# Designing a minibinder for the Peptococcus ribonuclease P protein

The target is the protein component of ribonuclease P from Peptococcus.

Target sequence: MLQKANRLRHPAAFQAVYNHKKSLANRHLVCYLLPRADGGATRFGFSISKKVGKAHTRNQLKRRLSEITRLHLADIRSGYDVIIIVRRPAVALSYAALQKAYLTLLGKGGLYDAPR

Starting binder: HEEEKKEEREERELETMFEILGEVMDAVEDEDADQAQRVYAKYMKETDSPMVKSFIRMLQKNGYKEMKKNFQEHMKEEEEEEEEEEHQ

The predicted pose of the binder on its target:
């Protein structure tokens, strides 16, 4: 579970991230990101449409992404607000494949460096 | 009480905004601009929140078109990366 400080919790912050128009994508995920003016902890929000799957599937995907984020937080740069949109093909991914797709995408955004 | 009601309202607004964004991305993946218009109309009718309405109006201006362009650019980049990896 992500701590409250690492969750995108306010509609105004959501709007600001999308309005910034900086995005990255791969076959499984889309990422919107915005540097925080205050330099605080990076905050994450996950968008998983009903077309991706049933409620249990969507909850599982959100839990997996939240856990991957929590476990790799030391390797993720602080100071950002991040929106992740889960694309429909992500449903077929194992936990390990989802982790790779997600962290690789964050790396393209300059937010993630794999540990040595 | 007042702080709890504000948090509950903002949580619902945020959930709705995440739903809208995901559904517009679905329309982009389906290459169906009319699907995006149906998303906007649906949520504009369902919400009483000025914040959510403002987000929908912004998406109505250029949201589908911008998301489609960015998405297509990123998919081209991913295809090029996959081709490079296949040659190793």
């Amino acid at each position: 579970m992500l701590q409250k400080a690492n969750r995108l919790r306010h509609p105004a912050a959501f709007q600001a991230v999308y309005n910034h128009k900086k995005s990255l994508a791969n076959r499984h995920l889309v990422c919107y990101l915005l540097p925080r003016a205050d330099g605080g902890a990076t905050r994450f929000g996950f968008s998983i449409s009903k077309k991706v799957g049933k409620a249990h599937t969507r909850n599982q995907l959100k839990r997996r992404l939240s856990e991957i984020t929590r476990l790799h937080l030391a390797d993720i740069r602080s100071g950002y607000d991040v929106i992740i949109i889960v694309r429909r093909p992500a449903v077929a991914l194992s936990y390990a494949a989802l982790q790779k797709a997600y962290l690789t995408l964050l790396g393209k955004g300059g937010l993630y460096d794999a540990p040595r | 009480h007042e702080e709890e009601k504000k948090e509950e309202r903002e949580e619902r607004e945020l959930e709705t905004m995440f739903e809208i964004l995901g559904e517009v991305m679905d329309a982009v993946e389906d290459e169906d601009a009319d699907q995006a218009q149906r998303v906007y109309a649906k949520y504009m009718k369902e919400t009483d929140s000025p914040m959510v309405k403002s987000f929908i109006r912004m998406l109505q201006k250029n949201g589908y078109k911008e998301m489609k362009k960015n998405f297509q650019e990123h998919m081209k980049e991913e295809e090029e990366e996959e081709e490079e990896e296949e040659h190793q």

All structures and effects on binding described here come from computer predictions, not from measurements.

## The target's S23–A25 strand and F14 patch

What happens when the starting binder, our first template, takes D26E, Q35E and H74L?

Prediction: The variant ranks worse. E26 keeps the hydrogen bond to target S49, and E35 gains a salt bridge to target K51. However, L74 cannot make histidine's hydrogen bond to the target's S23 backbone, and binder E29 loses its bridge to target R88. The three effects cannot be separated here.

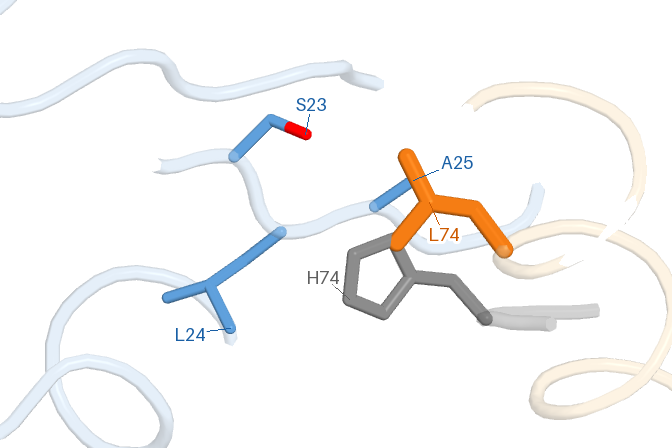
H74L beside target S23, L24 and A25, with the old side chain gray, the new one orange and the target's residues blue. Only one of the repeated predictions is pictured each time, with dashes for its possible hydrogen bonds; the text goes by what most predictions agree on, which may be fewer bonds.

How does helix 1 respond to E10L, M17S and F18N?

Prediction: The effect is negative. L10 loses the hydrogen bond to target H10, S17 trades contact with target P11 for a hydrogen bond to Q15, and N18 no longer reaches target G45, F46 or I83. Two polar side chains probably make a poor cover for the target's nonpolar F14.

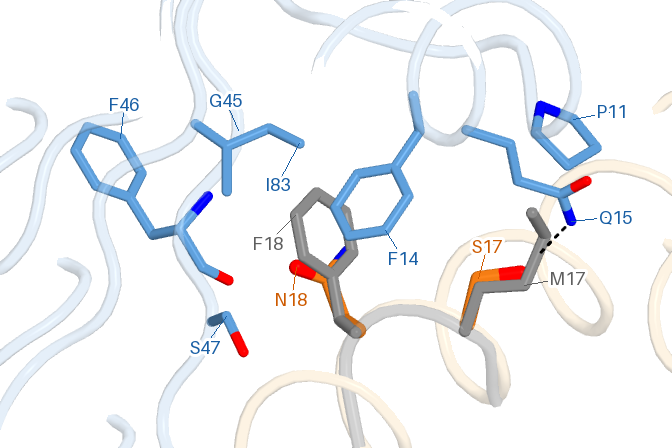
F18N and M17S with target P11, F14, Q15, S47 and I83.

What about F18L and E29A in helix 1, with M58R in helix 3?

Prediction: This variant ranks better and becomes the template. L18 covers less than phenylalanine but keeps a nonpolar contact with target F14 and the backbone hydrogen bond to target S47. A29 gives up salt bridges to target R87 and R88, while R58 gains a hydrogen bond to target N19. No mutation can take the credit alone.

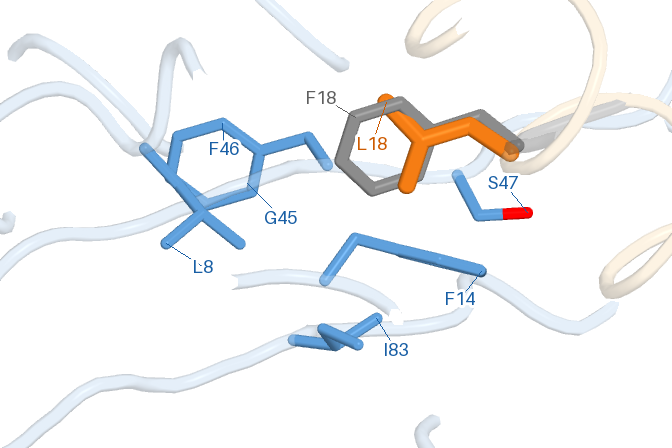
F18L with target F14, F46, S47 and I83.

## The target's basic patches and strand edge

What does D26E do by itself in helix 1?

Prediction: The effect is positive, and the template now includes E26. Aspartate hydrogen-bonded to target S49. Glutamate, one carbon longer, instead forms salt bridges with target R87 and R88 and a hydrogen bond to the R88 backbone. Its reach probably lets it serve the arginines that binder E29 once engaged, an opening absent when D26E was first tried. Binder E19 also gains contacts with target S49 and K50.

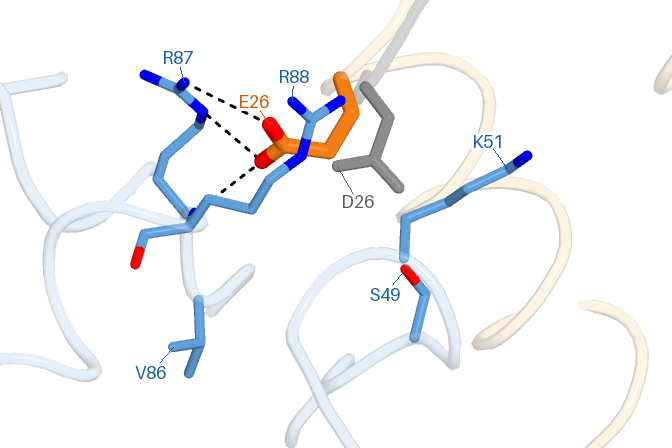
D26E among target S49, K51, R87 and R88.

How do E23R in helix 1 and H74I and E78D in helix 4 fare?

Prediction: They rank worse. R23 only grazes target K50 and K51, whose charge it shares. I74 loses the hydrogen bond to the target's S23 backbone, and D78 exchanges a bond to the target's R27 backbone for a salt bridge with that residue. Lost backbone bonds may outweigh the new charge pair.

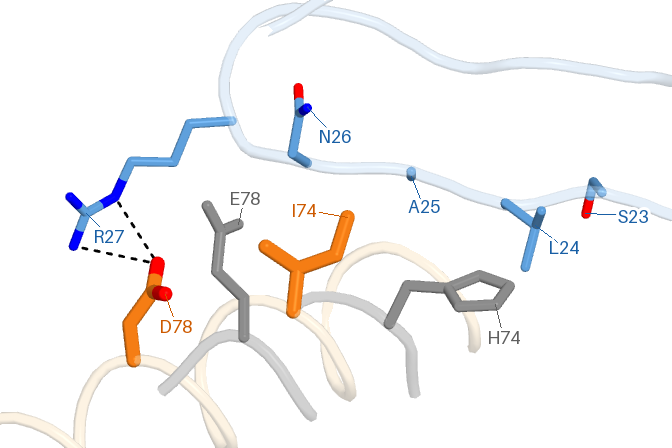
H74I and E78D along target S23 to R27.

What if H74L is the only mutation?

Prediction: The effect is negative. Leucine lies against target S23, L24 and A25 as histidine did, but makes no hydrogen bond. This suggests that the strand's backbone needs a polar partner, although contacts around binder E19 and E23 shift too.

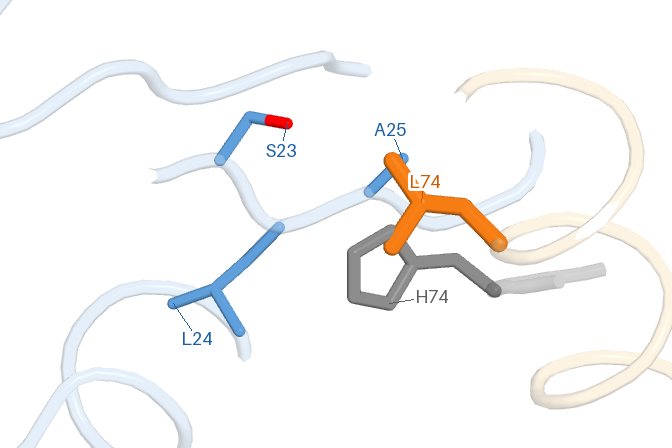
H74L against target S23, L24 and A25.

And Q35E alone, in helix 2?

Prediction: The ranking is about the same, so the template keeps Q35. A glancing contact with target K51 becomes a salt bridge. That bridge may gain little because water competes for both charges.

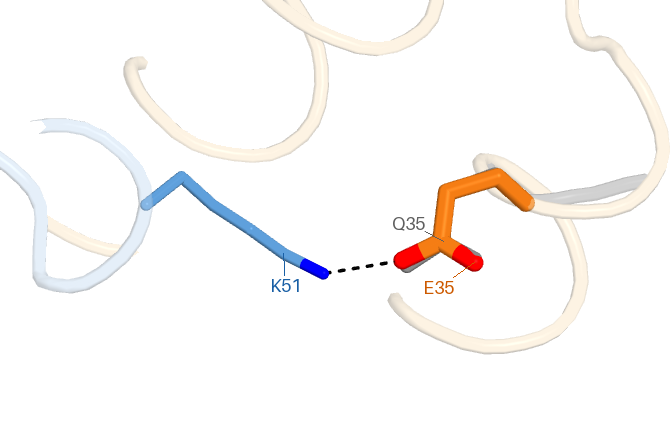
Q35E near target K51.

## The central nonpolar face and its borders

What follows from L14I, M25K and A29Y, all in helix 1?

Prediction: The variant ranks far worse. I14 shifts from target L8 toward H10 and P11, and Y29 rests against target R87. K25 hydrogen-bonds to target Y32 but brings a charge to where methionine met target V30 and I85. Burying that charge is a plausible cost, though it is not tested alone.

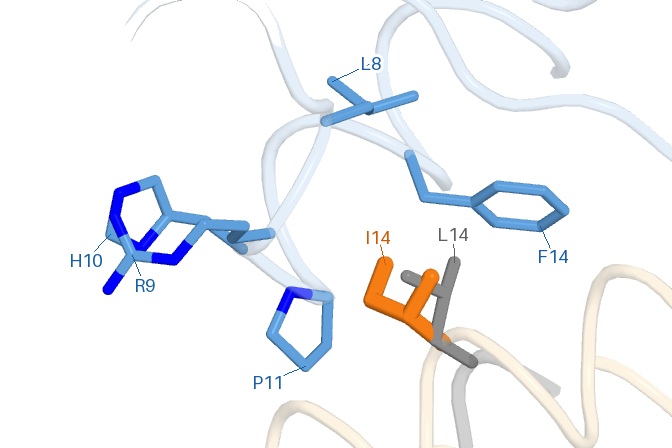
L14I with target L8, R9, H10, P11 and F14.

How does the binder take M51Y in helix 3, with N70E and H74D in helix 4?

Prediction: The effect is roughly neutral, leaving the template unchanged. Y51 adds contact with target A12, and position 70 remains peripheral. D74 replaces the bond to the target's S23 backbone with one to the A25 backbone, which may explain why aspartate is tolerated where leucine is not.

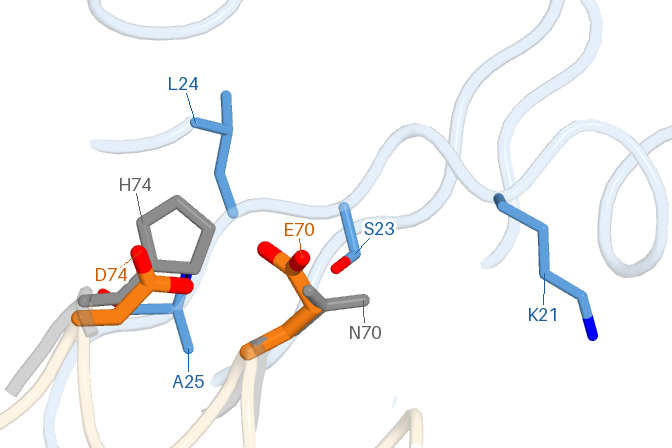
H74D and N70E near target K21, S23, L24 and A25.

What comes of L21R, M51H and E78H, spread over three helices?

Prediction: The effect is strongly negative. No reliable bound arrangement emerges, so the new contacts are unknown. In the template, L21 sits among target F14, Y18 and I85, a nonpolar setting likely to disfavor arginine, but the other mutations may contribute.

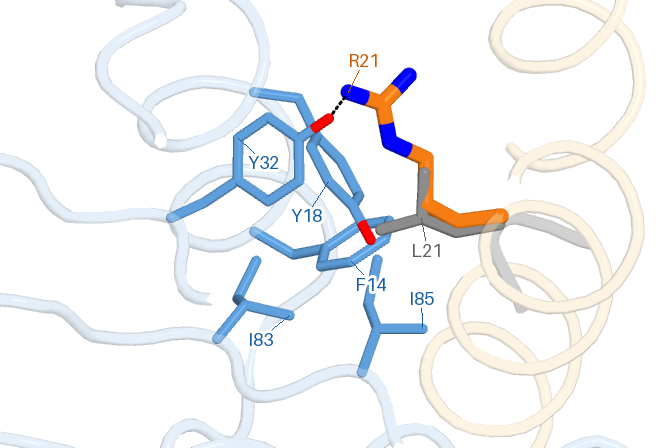
L21R with target F14, Y18, Y32, I83 and I85.

Does M51N alone make a difference?

Prediction: It ranks about level with the template, which keeps M51. Asparagine loses both the contact with target P11 and the backbone hydrogen bond to target Q15. Those interactions appear dispensable.

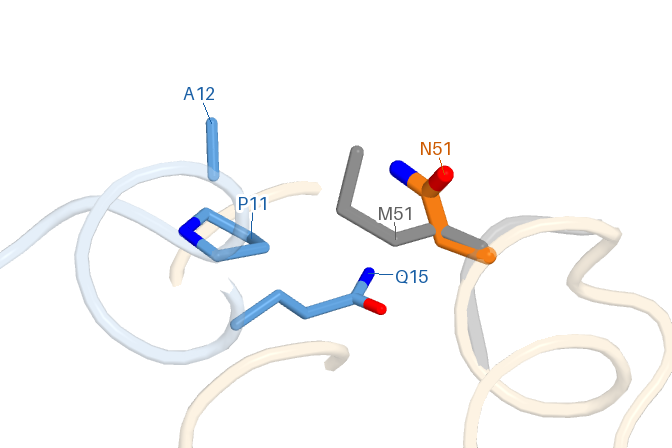
M51N near target P11, A12 and Q15.

What happens with E13N in helix 1, plus N70Y and F71D in helix 4?

Prediction: This combination ranks far worse. N13 still meets target P11, and Y70 leans on target S23. D71 abandons phenylalanine's contacts with target A25 and V30 and pairs with target R87, while binder E26 loses its bridge to that arginine. The two acids may be competing for one partner.

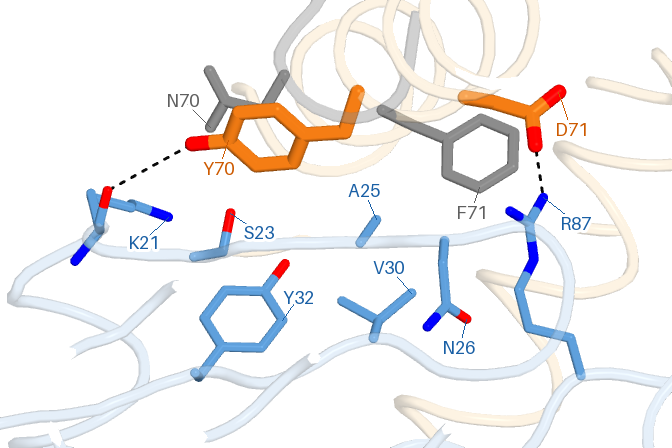
N70Y and F71D with target S23, A25, V30 and R87.

How does F71M fare on its own?

Prediction: The effect is negative. Methionine also leaves target A25 and V30 for R87, and again the bridge from binder E26 to R87 disappears. The aromatic ring seems to fill its patch while leaving that arginine available.

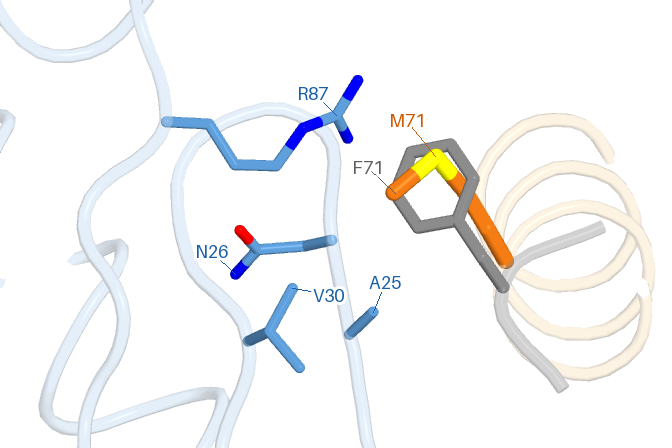
F71M with target A25, N26, V30 and R87.

What about L21M, M51I and H74Q?

Prediction: The ranking hardly moves, and none is adopted. M21 keeps leucine's partners and adds target Y32 and I83, while I51 still touches target P11. Q74 hydrogen-bonds to the target's A25 backbone and to K108. The mutations preserve the nonpolar center and a polar partner for the strand, which may account for the tolerance.

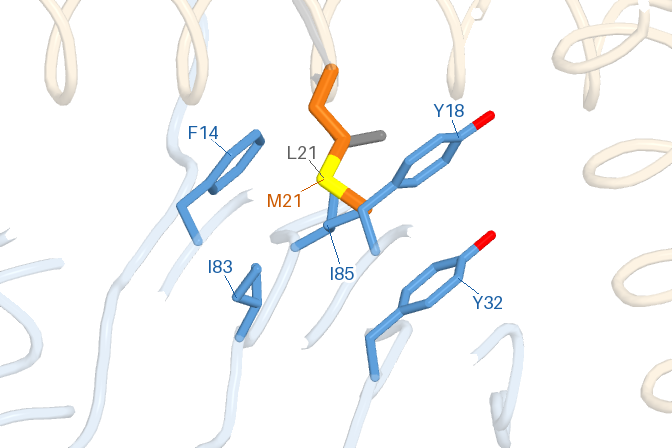
L21M with target F14, Y18, Y32, I83 and I85.

## The target's loops and the interface rim

What does removing a helix 1 charge with E23Q do?

Prediction: The effect is about neutral, and E23 stays. Glutamine lies against target K51 just as glutamate does, so the charge seems unimportant here.

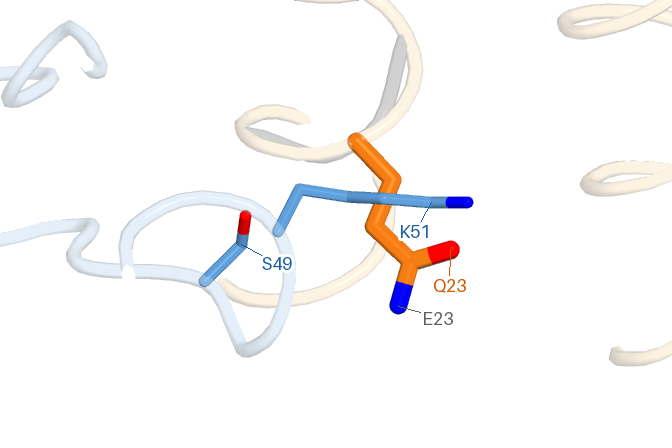
E23Q near target S49 and K51.

How do L14I and E19Q in helix 1 combine with L59Y in helix 3?

Prediction: The variant ranks worse. I14 again loses target L8, perhaps because isoleucine branches closer to the backbone. Q19 hydrogen-bonds to the backbone of target I48 and K50, and Y59 adds a bond to target N19. Elsewhere, contacts with target Q15 and A25 are lost. The contacts do not single out a cause.

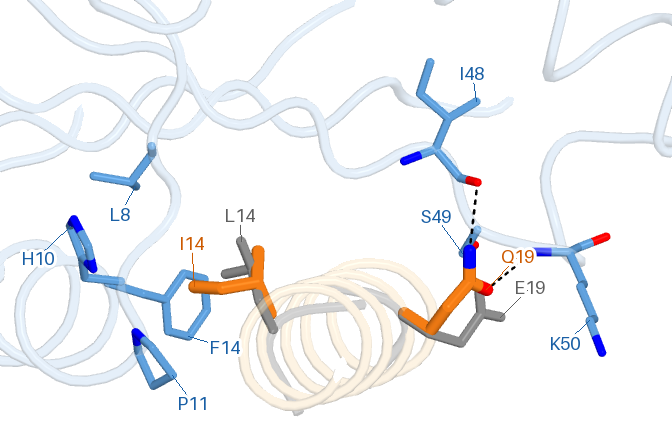
L14I and E19Q with target L8, P11, F14, I48, S49 and K50.

What results from E10P, L59R and E81N, in helices 1, 3 and 4?

Prediction: The effect is strongly negative. P10 loses the hydrogen bond to target H10 and may distort its helix. R59 bonds to target N19 but brings a positive charge near target K21, and N81 gives up the salt bridge to target K108. Any of these could contribute.

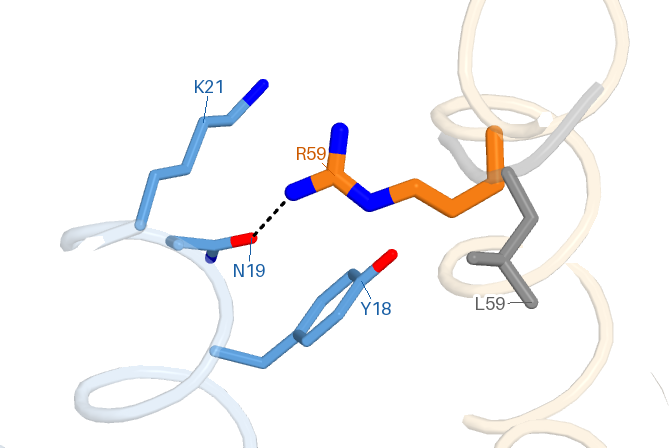
L59R with target Y18, N19 and K21.

What about E19Q in helix 1, with H74E and E78D in helix 4?

Prediction: The variant ranks about the same and is not adopted. Q19 again bonds to the backbone of target I48 and K50, while D78 loses the bond to the target's R27 backbone. E74 hydrogen-bonds to the target's A25 backbone and, like binder E77, forms a salt bridge with target K108. Gains and losses may cancel.

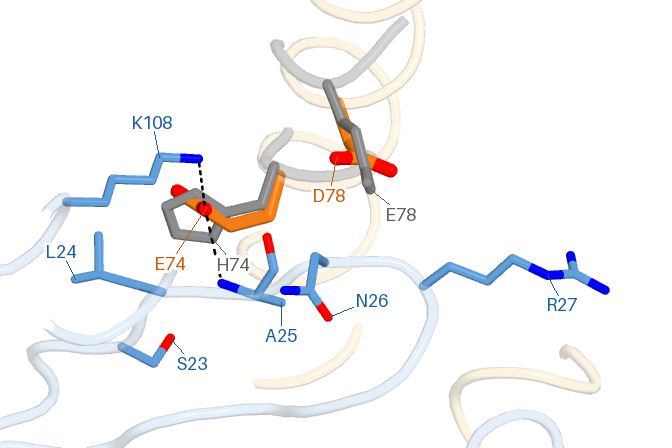
H74E and E78D with target S23 to R27 and K108.

## The whole interface

The best design carries F18L, D26E, E29A and M58R. It ranks far better than the starting binder, and its interface is predicted with confidence.

Final binder: HEEEKKEEREERELETMLEILGEVMEAVADEDADQAQRVYAKYMKETDSPMVKSFIRRLQKNGYKEMKKNFQEHMKEEEEEEEEEEHQ

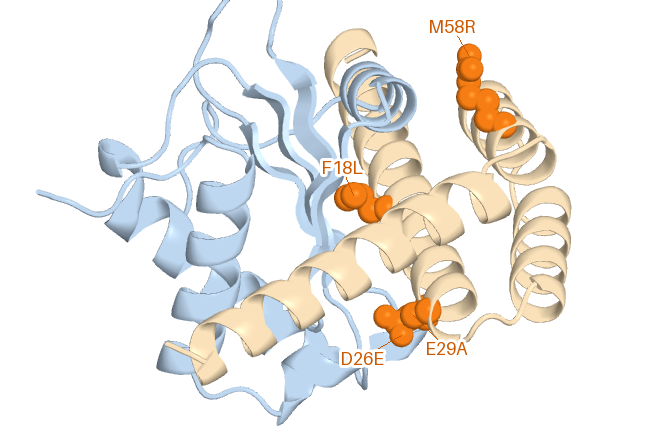
The final complex, with the target pale blue, the binder pale orange and side chains that differ from the start as orange spheres.

The predictions favor a nonpolar center. Binder L14, M17, L18, L21, M25, F55 and L59 cover the target surface formed by F14, Y18, V30 and I85, although most of the evidence here comes from combined mutations. Single mutations give clearer guidance at three binder positions. Position 26 favors glutamate, which reaches target R87 and R88 in a design with A29. Position 71 favors phenylalanine against target A25 and V30. Position 74 favors a polar side chain that can hydrogen-bond to the backbone of target S23 or A25.

Binder positions 23, 35 and 51 tolerate some change, and an extra salt bridge need not improve predicted binding. The predictions argue against charged or small polar residues in the center, nonpolar residues at 74, new positive charges beside the target's lysines, and replacements at 71 that draw target R87 away from binder E26.